# Designing a minibinder against the phosphohistidine phosphatase SixA

Our target is bacterial SixA: MELYFLRHGEAEWPDWKKSDDERPLTKRGKKEMHEVGAFLVRLKVRPELILTSPLPRAAQTAEIAAEHLDVKCREEQRLAPGFGPAELEQMINRHSVESLMIVGHEPDFTKTISALTGASLKLSKAGVALVDINLSSGKGRLLWLFPPKIAKN

Our starting design is this 65-residue minibinder: GFFDIFILSKGEDLFFKIIKDPDDPDRLLVYPIEMSDFGEPKEPENLFASMTQEELQDFAISLVQ

Computed backbone of the complex, before any changes:
Amino acid sequence: MELYFLRHGEAEWPDWKKSDDERPLTKRGKKEMHEVGAFLVRLKVRPELILTSPLPRAAQTAEIAAEHLDVKCREEQRLAPGFGPAELEQMINRHSVESLMIVGHEPDFTKTISALTGASLKLSKAGVALVDINLSSGKGRLLWLFPPKIAKN
Amino acid sequence: GFFDIFILSKGEDLFFKIIKDPDDPDRLLVYPIEMSDFGEPKEPENLFASMTQEELQDFAISLVQ
């Protein structure tokens, strides 16, 4: 099973007057996500489904990715902050897909990738990683990890 | 500004450090880096290539297929 990890893009700063959970993407964060989306198209990234944290910054990131990739996107409460290997297992068992993209948060994604693969690589905002998961063992291999700067025009 | 990329290619873990060319603003210097067995990336020693942004994307795509 191919599992793409997409960390949400740059979000509004501490000057944000509303709830921290409601912080949207910045203008710069949206521009960067469009560049990442175009790069993912060039990589021929074609997940069958995109699942996203319901937090606005993640949902907005997923919407931009879904637009570029022409893939269905759905909110998934398990991807909210606190996501880990147990939540991932539940999500995989609920979906019959060979390729999945999930959109969420740090440090949850770095910790989850480490638990699956043993890799200790950080995922930047708007960064993407591909893990190949063996569903029988529940272990994976990190195939690649790209920060958003590679996608810059 | 610098960034790192990771690619598993043909059973090998490939790490690259990418920095802007101080002598050419349209080019990036691509350094292969070695990782210790779970350690931190080592300092880059040998320049692999000077590339444009588009050439770097093409290079990365060619490695992941």
């Amino acid at each position: 099973m191919e599992l793409y990890f997409l960390r949400h893009g740059e979000a509004e700063w501490p000057d944000w007057k509303k709830s921290d959970d409601e912080r949207p993407l910045t203008k710069r964060g949206k521009k960067e996500m469009h560049e990442v989306g175009a790069f993912l198209v060039r990589l021929k990234v074609r997940p069958e489904l995109i699942l996203t944290s319901p937090l606005p910054r993640a949902a907005q990131t997923a919407e931009i990715a879904a637009e570029h990739l022409d893939v269905k996107c759905r909110e998934e409460q398990r991807l909210a902050p606190g996501f880990g290997p147990a939540e991932l297992e539940q999500m995989i068992n609920r979906h019959s897909v060979e390729s999945l993209m999930i959109v969420g948060h740090e440090p949850d994604f770095t910790k989850t990738i480490s638990a699956l693969t043993g890799a200790s690589l950080k995922l930047s905002k708007a960064g993407v990683a591909l893990v190949d998961i063996n569903l029988s063992s529940g272990k994976g291999r990190l195939l690649w990890l790209f920060p958003p700067k590679i996608a810059k025009n | 500004g610098f960034f790192d990329i990771f690619i598993l290619s043909k059973g090998e873990d490939l790490f690259f450090k990418i920095i802007k060319d101080p002598d050419d603003p349209d080019r990036l210097l691509v350094y292969p880096i070695e990782m210790s067995d779970f350690g931190e990336p080592k300092e880059p020693e040998n320049l692999f290539a000077s590339m444009t942004q588009e050439e770097l994307q093409d290079f990365a795509i060619s490695l992941v297929q």

Every structure and every effect described here comes from a computer prediction, with nothing measured in the lab.

## 1. Gln53Asp + Val64Met

We begin in the binder's helix with Gln53Asp + Val64Met, a design predicted to bind far worse. Gln53 hydrogen bonds to the backbone of the target's Lys149 and Ile150, and the shorter aspartate loses those bonds. Met64 keeps valine's contacts with Trp144 and Phe146 and adds Leu43, but the binder shifts. Either substitution could be responsible, so the starting design remains our template.

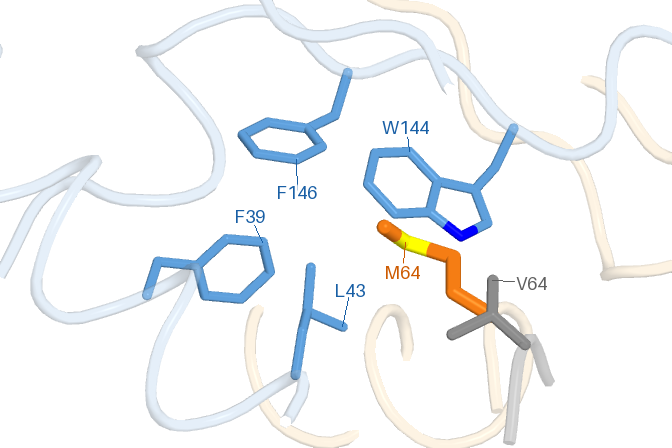
Val64Met beside target Phe39, Leu43, Trp144 and Phe146, with the old side chain gray, the new one orange and target residues blue. Dashes in these pictures mark polar contacts in a single prediction; the text goes by what most predictions agree on, which may be fewer bonds.

## 2. Ile5Val

Ile5Val, in the first strand, is predicted to be harmful. Isoleucine rests against the target's Phe146 and Pro147, whereas valine, one carbon smaller, only grazes them. This hydrophobic patch seems to need the extra reach.

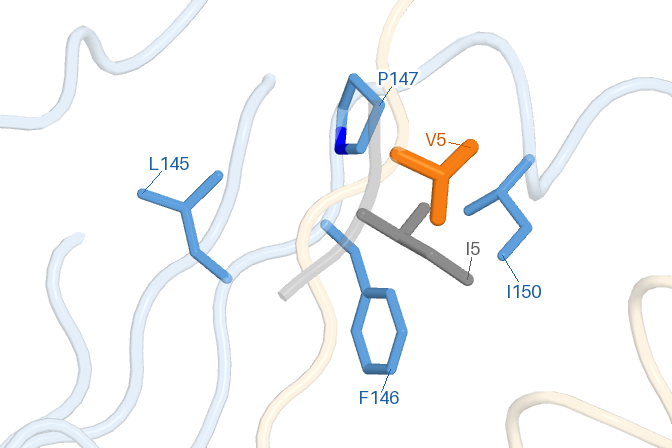
Ile5Val with target Leu145, Phe146, Pro147 and Ile150.

## 3. Ile7Asn

With Ile7Asn, the binder is predicted to bind much worse. Asparagine gives up isoleucine's packing on the target's Phe146, and although its backbone hydrogen bonds to Leu145, the binder moves and Ile5 loses Phe146 too. That ring probably favors an aliphatic partner here.

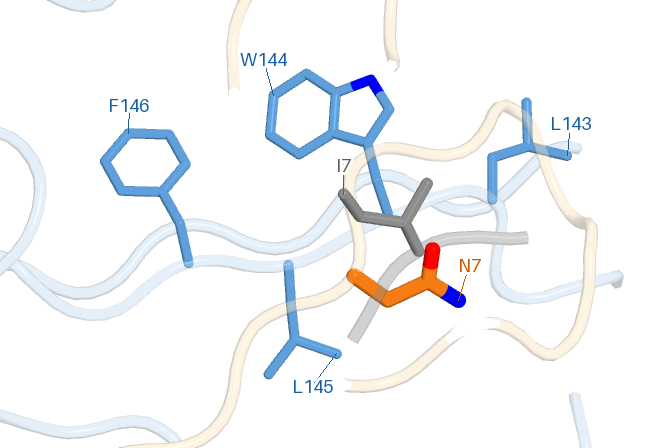
Ile7Asn alongside target residues Leu143 to Phe146.

## 4. Phe3Asp

Next comes Phe3Asp, which is predicted to bind worse. The ring lies across the target's Pro147, Lys149 and Ile150, while aspartate hydrogen bonds to Ser124 in an altered binding arrangement. A polar contact apparently makes a poor replacement for that nonpolar cover.

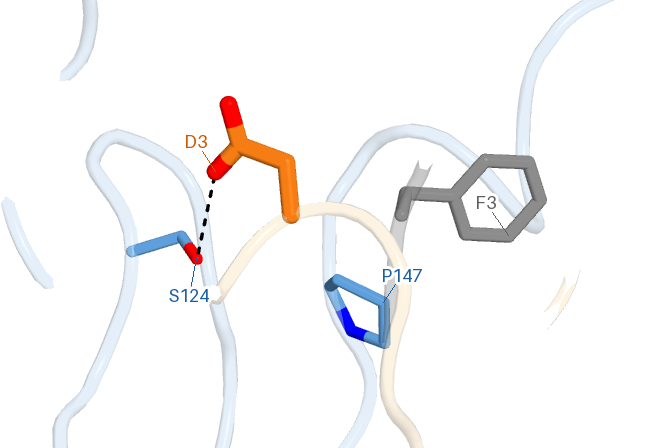
Phe3Asp with target Ser124 and Pro147, the old binder overlaid on the new pose.

## 5. Pro32Asn

Pro32Asn, in the third strand, is predicted to be helpful. Neither residue touches the target consistently. The binder's Phe2 gains contact with Lys149, but the contacts offer no clear explanation. We carry Asn32 forward in the new template.

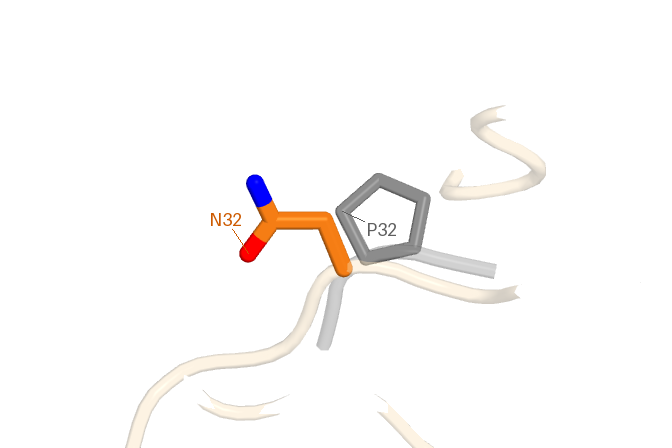
Pro32Asn, with no target residue near enough to draw.

## 6. Gln53Glu + Asp58Glu

Back in the helix, Gln53Glu + Asp58Glu is predicted to be very harmful. Glu53 loses the hydrogen bonds to the target's backbone; unlike glutamine, its charged side chain cannot donate one. Glu58 keeps aspartate's charge but loses its salt bridge to the target's Arg42. We cannot separate the two effects.

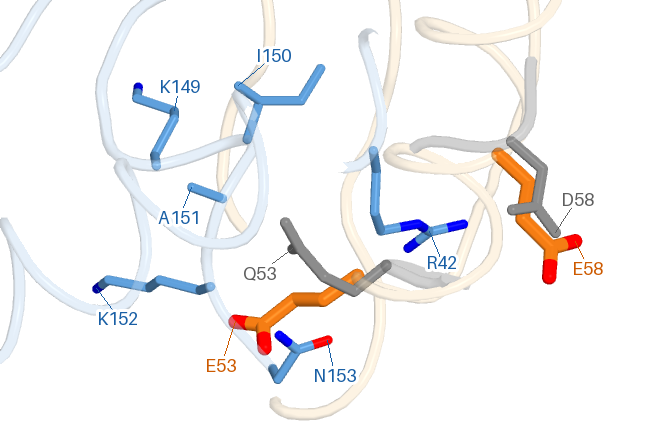
Gln53Glu + Asp58Glu with target Arg42 and Lys149 to Asn153.

## 7. Phe2Leu

Phe2Leu is predicted to be harmless. Leucine drops the contact with the target's Lys149, and neighboring Phe3 loses its packing too. Meanwhile, the binder's Asp4 forms a salt bridge to that lysine, which may compensate. With nothing gained overall, the template stays.

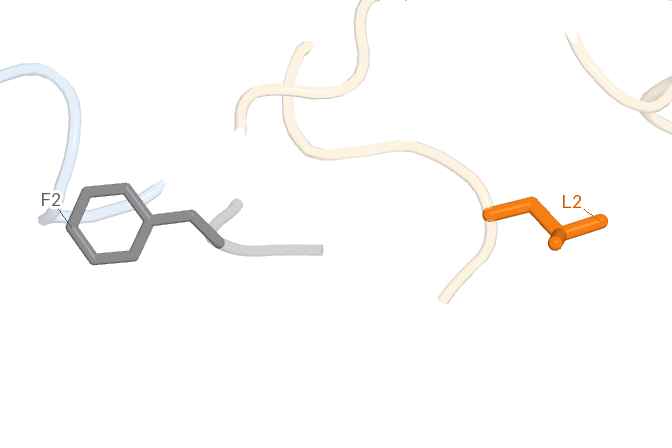
Phe2Leu, with the old binder overlaid on the new pose and no target residue within drawing range.

## 8. Phe38Asp

For the loop substitution Phe38Asp, predicted binding is about the same. Phenylalanine only brushes the target's Ser120 and aspartate makes no lasting contact, so there is probably little to lose. Again Asp4 pairs with Lys149 as Phe2 and Phe3 leave it. We keep Phe38.

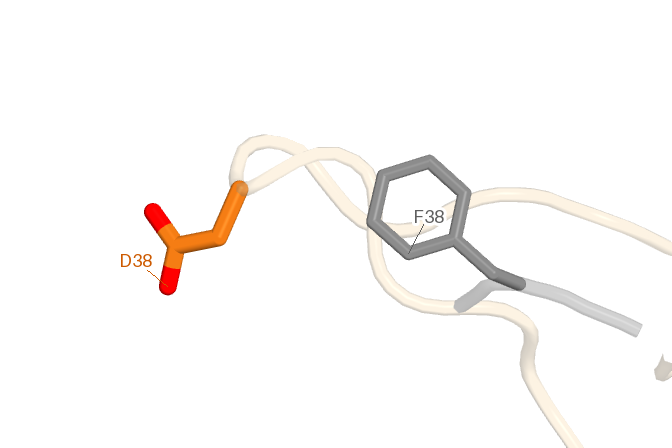
Phe38Asp, with the old binder overlaid on the new pose and no target residue close enough to show.

## 9. Ile5Arg + Val64Ile

Ile5Arg + Val64Ile is predicted to bind far worse. Arg5 abandons the target's Phe146, Pro147 and Ile150 and puts its positive charge near Lys149. Ile64 holds Leu43 and Trp144 but loses Phe146, and the binder shifts. Charge repulsion and lost packing are plausible causes, though neither substitution is tested alone.

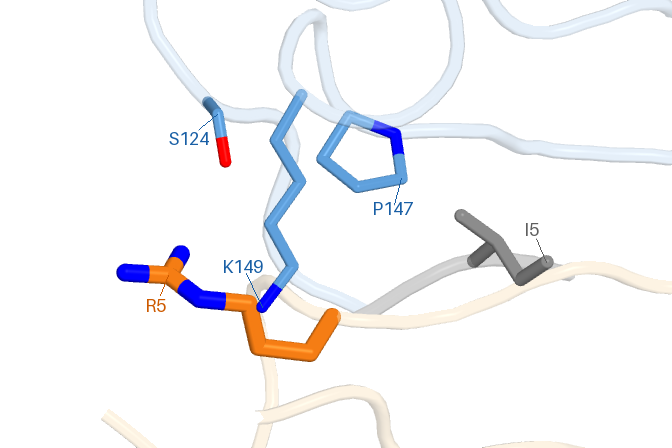
Ile5Arg with target Ser124, Pro147 and Lys149, the old binder overlaid on the new pose.

## 10. Phe3Glu

Now take Phe3Glu, predicted to be harmful. Glutamate leaves the target's Pro147, Lys149 and Ile150 and merely skims Ser124, while Ile5 and Phe6 also lose packing. Both acids now fare poorly here, suggesting that a negative charge unsettles this strand.

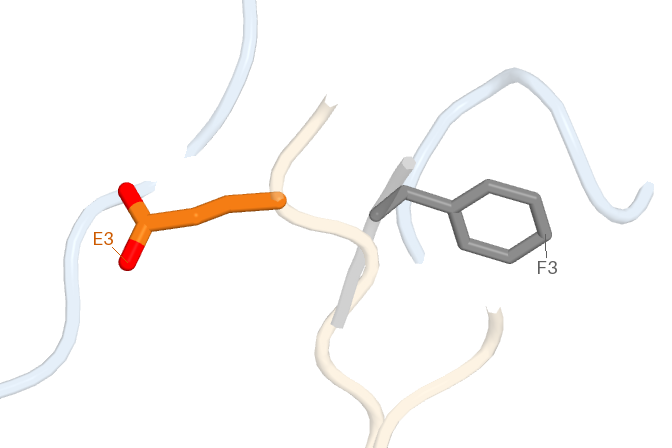
Phe3Glu, with the old binder overlaid on the new pose and no target residue near enough to include.

## 11. Ile7Tyr

The design carrying Ile7Tyr is predicted to bind worse. Tyrosine packs against the target's Leu121, Leu142, Leu143 and Trp144, and the residue hydrogen bonds to the target's backbone. Yet, like asparagine, it gives up Phe146, and Phe3 is displaced from Pro147. Keeping the original fit seems to matter more than adding contacts.

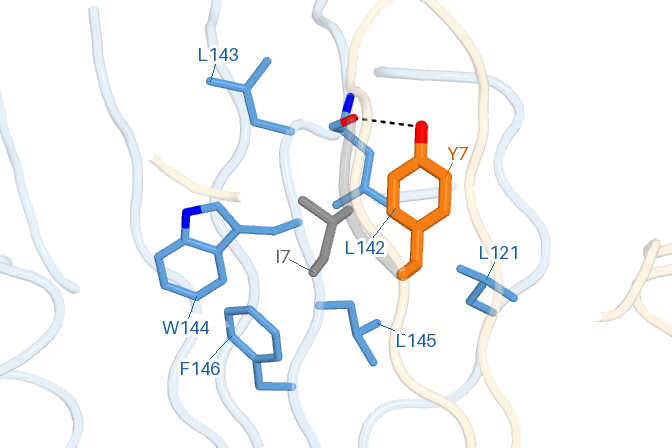
Ile7Tyr with target Leu121 and Leu142 to Phe146.

## 12. Phe6Leu

Phe6Leu is predicted to be harmful. Leucine preserves the backbone hydrogen bond to the target's Leu145 and the packing on Leu121 and Leu142, but misses Leu143 and Trp144. The broader aromatic ring probably fills this site better.

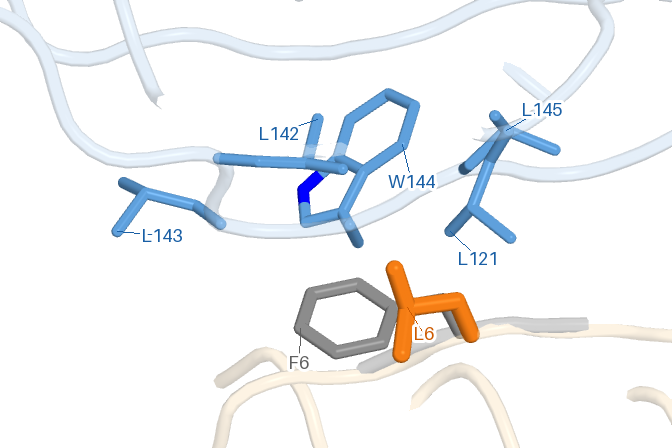
Phe6Leu with target Leu121 and Leu142 to Leu145.

## 13. Leu8Gly

What about Leu8Gly? It is predicted to be harmless. Packing on the target's Arg141 and Leu143 disappears, but the backbone bond to Leu143 survives, joined by bonds from Gly8 to Arg141 and from Ser9 to Leu143. This position appears to work largely through its backbone. The template keeps leucine.

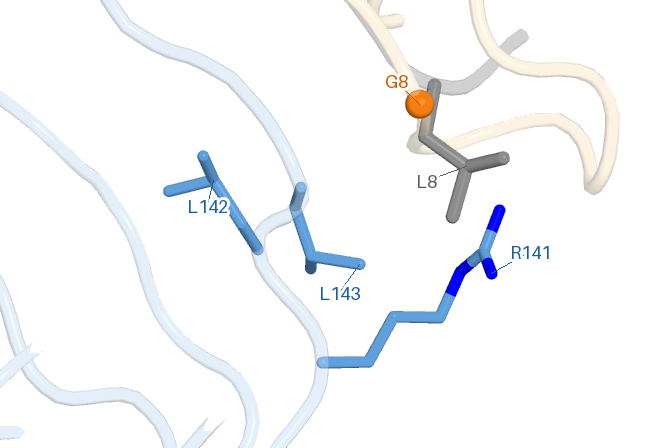
Leu8Gly beside target Arg141, Leu142 and Leu143.

## 14. Phe3Met + Ile5Pro

Together, Phe3Met + Ile5Pro are predicted to be harmful. Both positions lose their hold around the target's Pro147 and Ile150, and in the rearranged complex Phe6 moves onto that patch, leaving Leu121 and Leu142. Proline lacks a backbone NH and often disrupts strands, but methionine may share the blame.

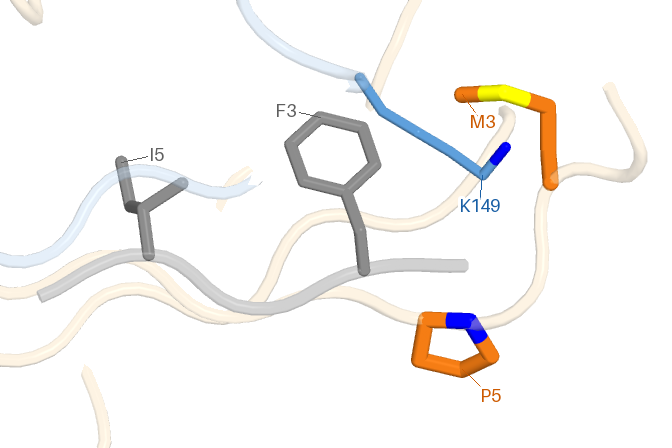
Phe3Met + Ile5Pro with target Lys149, the old binder overlaid on the new pose.

## 15. Phe15Tyr + Met35Glu

With Phe15Tyr + Met35Glu, we have a design predicted to bind better. In the second strand, Tyr15 maintains phenylalanine's contact with the target's Leu121. In a loop, Glu35 largely releases methionine's hold on that leucine, and the binder's Phe38 now settles against Leu121 and Leu145. This repacking may explain the gain, though we cannot credit either substitution alone. Both enter the template.

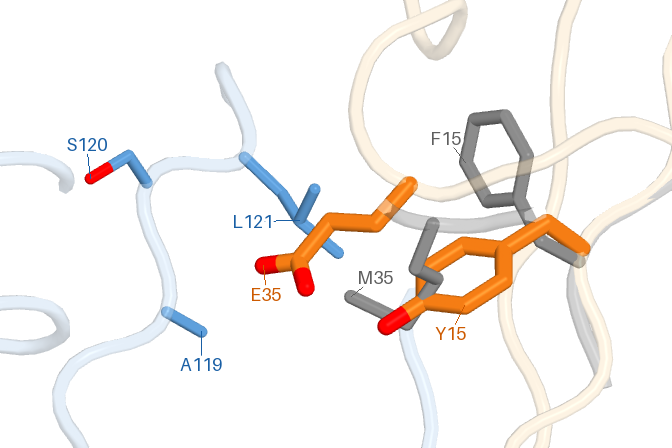
Phe15Tyr + Met35Glu near target Ala119, Ser120 and Leu121.

## 16. Ile61Met

Ile61Met, in the helix, is predicted to bind far worse. Isoleucine sits against Phe39, Arg42 and Leu43 on a target helix, and methionine loses Phe39. The binder shifts, pulling Phe3 and Ile5 from contacts of their own. The compact, branched side chain may help hold the whole arrangement in place.

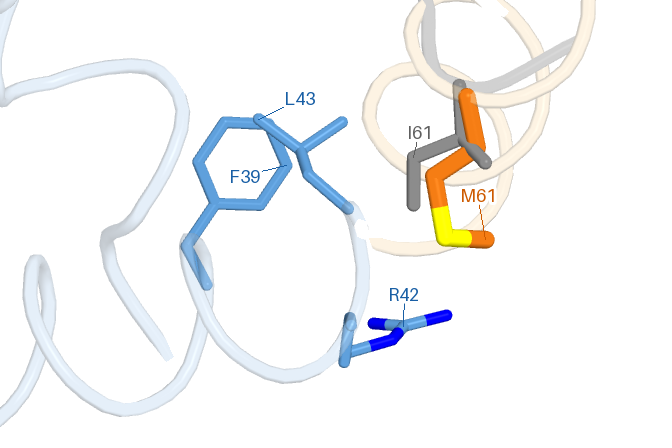
Ile61Met against target Phe39, Arg42 and Leu43.

## 17. Gln53Phe + Val64Thr

Gln53Phe + Val64Thr is predicted to be harmless. Phe53 trades glutamine's hydrogen bonds for packing on the target's Ile150 and Lys152. Threonine, shaped much like valine, retains Leu43, Trp144 and Phe146. So the Gln53 bonds seem replaceable, at least in this pairing. The template is unchanged.

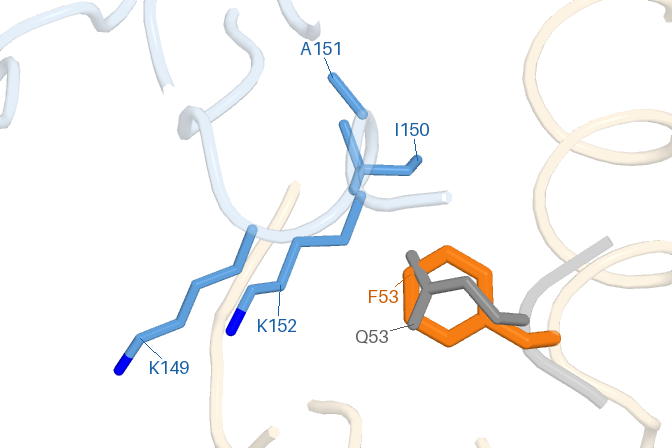
Gln53Phe beside target residues Lys149 to Lys152.

## 18. What SixA wants from a binder

Our best result is design 15, which carries Pro32Asn + Phe15Tyr + Met35Glu and is predicted to bind far better than the start, with a confidently modelled interface.

Here is its sequence: GFFDIFILSKGEDLYFKIIKDPDDPDRLLVYNIEESDFGEPKEPENLFASMTQEELQDFAISLVQ

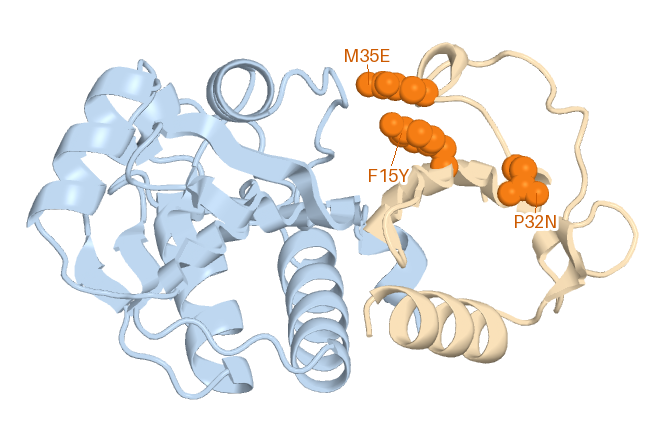
The final complex, with the target pale blue, the binder pale orange and side chains that differ from the start as orange spheres.

The predictions favor a binder strand whose backbone pairs with the target's Leu143 and Leu145, supported by well-fitted hydrophobic side chains. That means an aromatic ring at position 3 over Pro147, isoleucines at 5 and 7 against Phe146, and phenylalanine at 6 reaching from Leu121 to Trp144. Nearby, the binder's Tyr15 and Phe38 cover Leu121, while positions 2 and 8 tolerate smaller residues.

In the helix, the predictions favor a branched isoleucine at 61 against the target's Phe39, and are compatible with valine or threonine at 64. The best design also keeps Gln57 and Asp58 bonded to the target's Arg42, and glutamine at 53, where phenylalanine appears acceptable alongside Thr64.

Finally, they argue against acids at 3, smaller side chains at 5 or 6, asparagine or tyrosine at 7, and methionine at 61. Acids at 53 and arginine or proline at 5 also look risky, although we see those only in paired substitutions.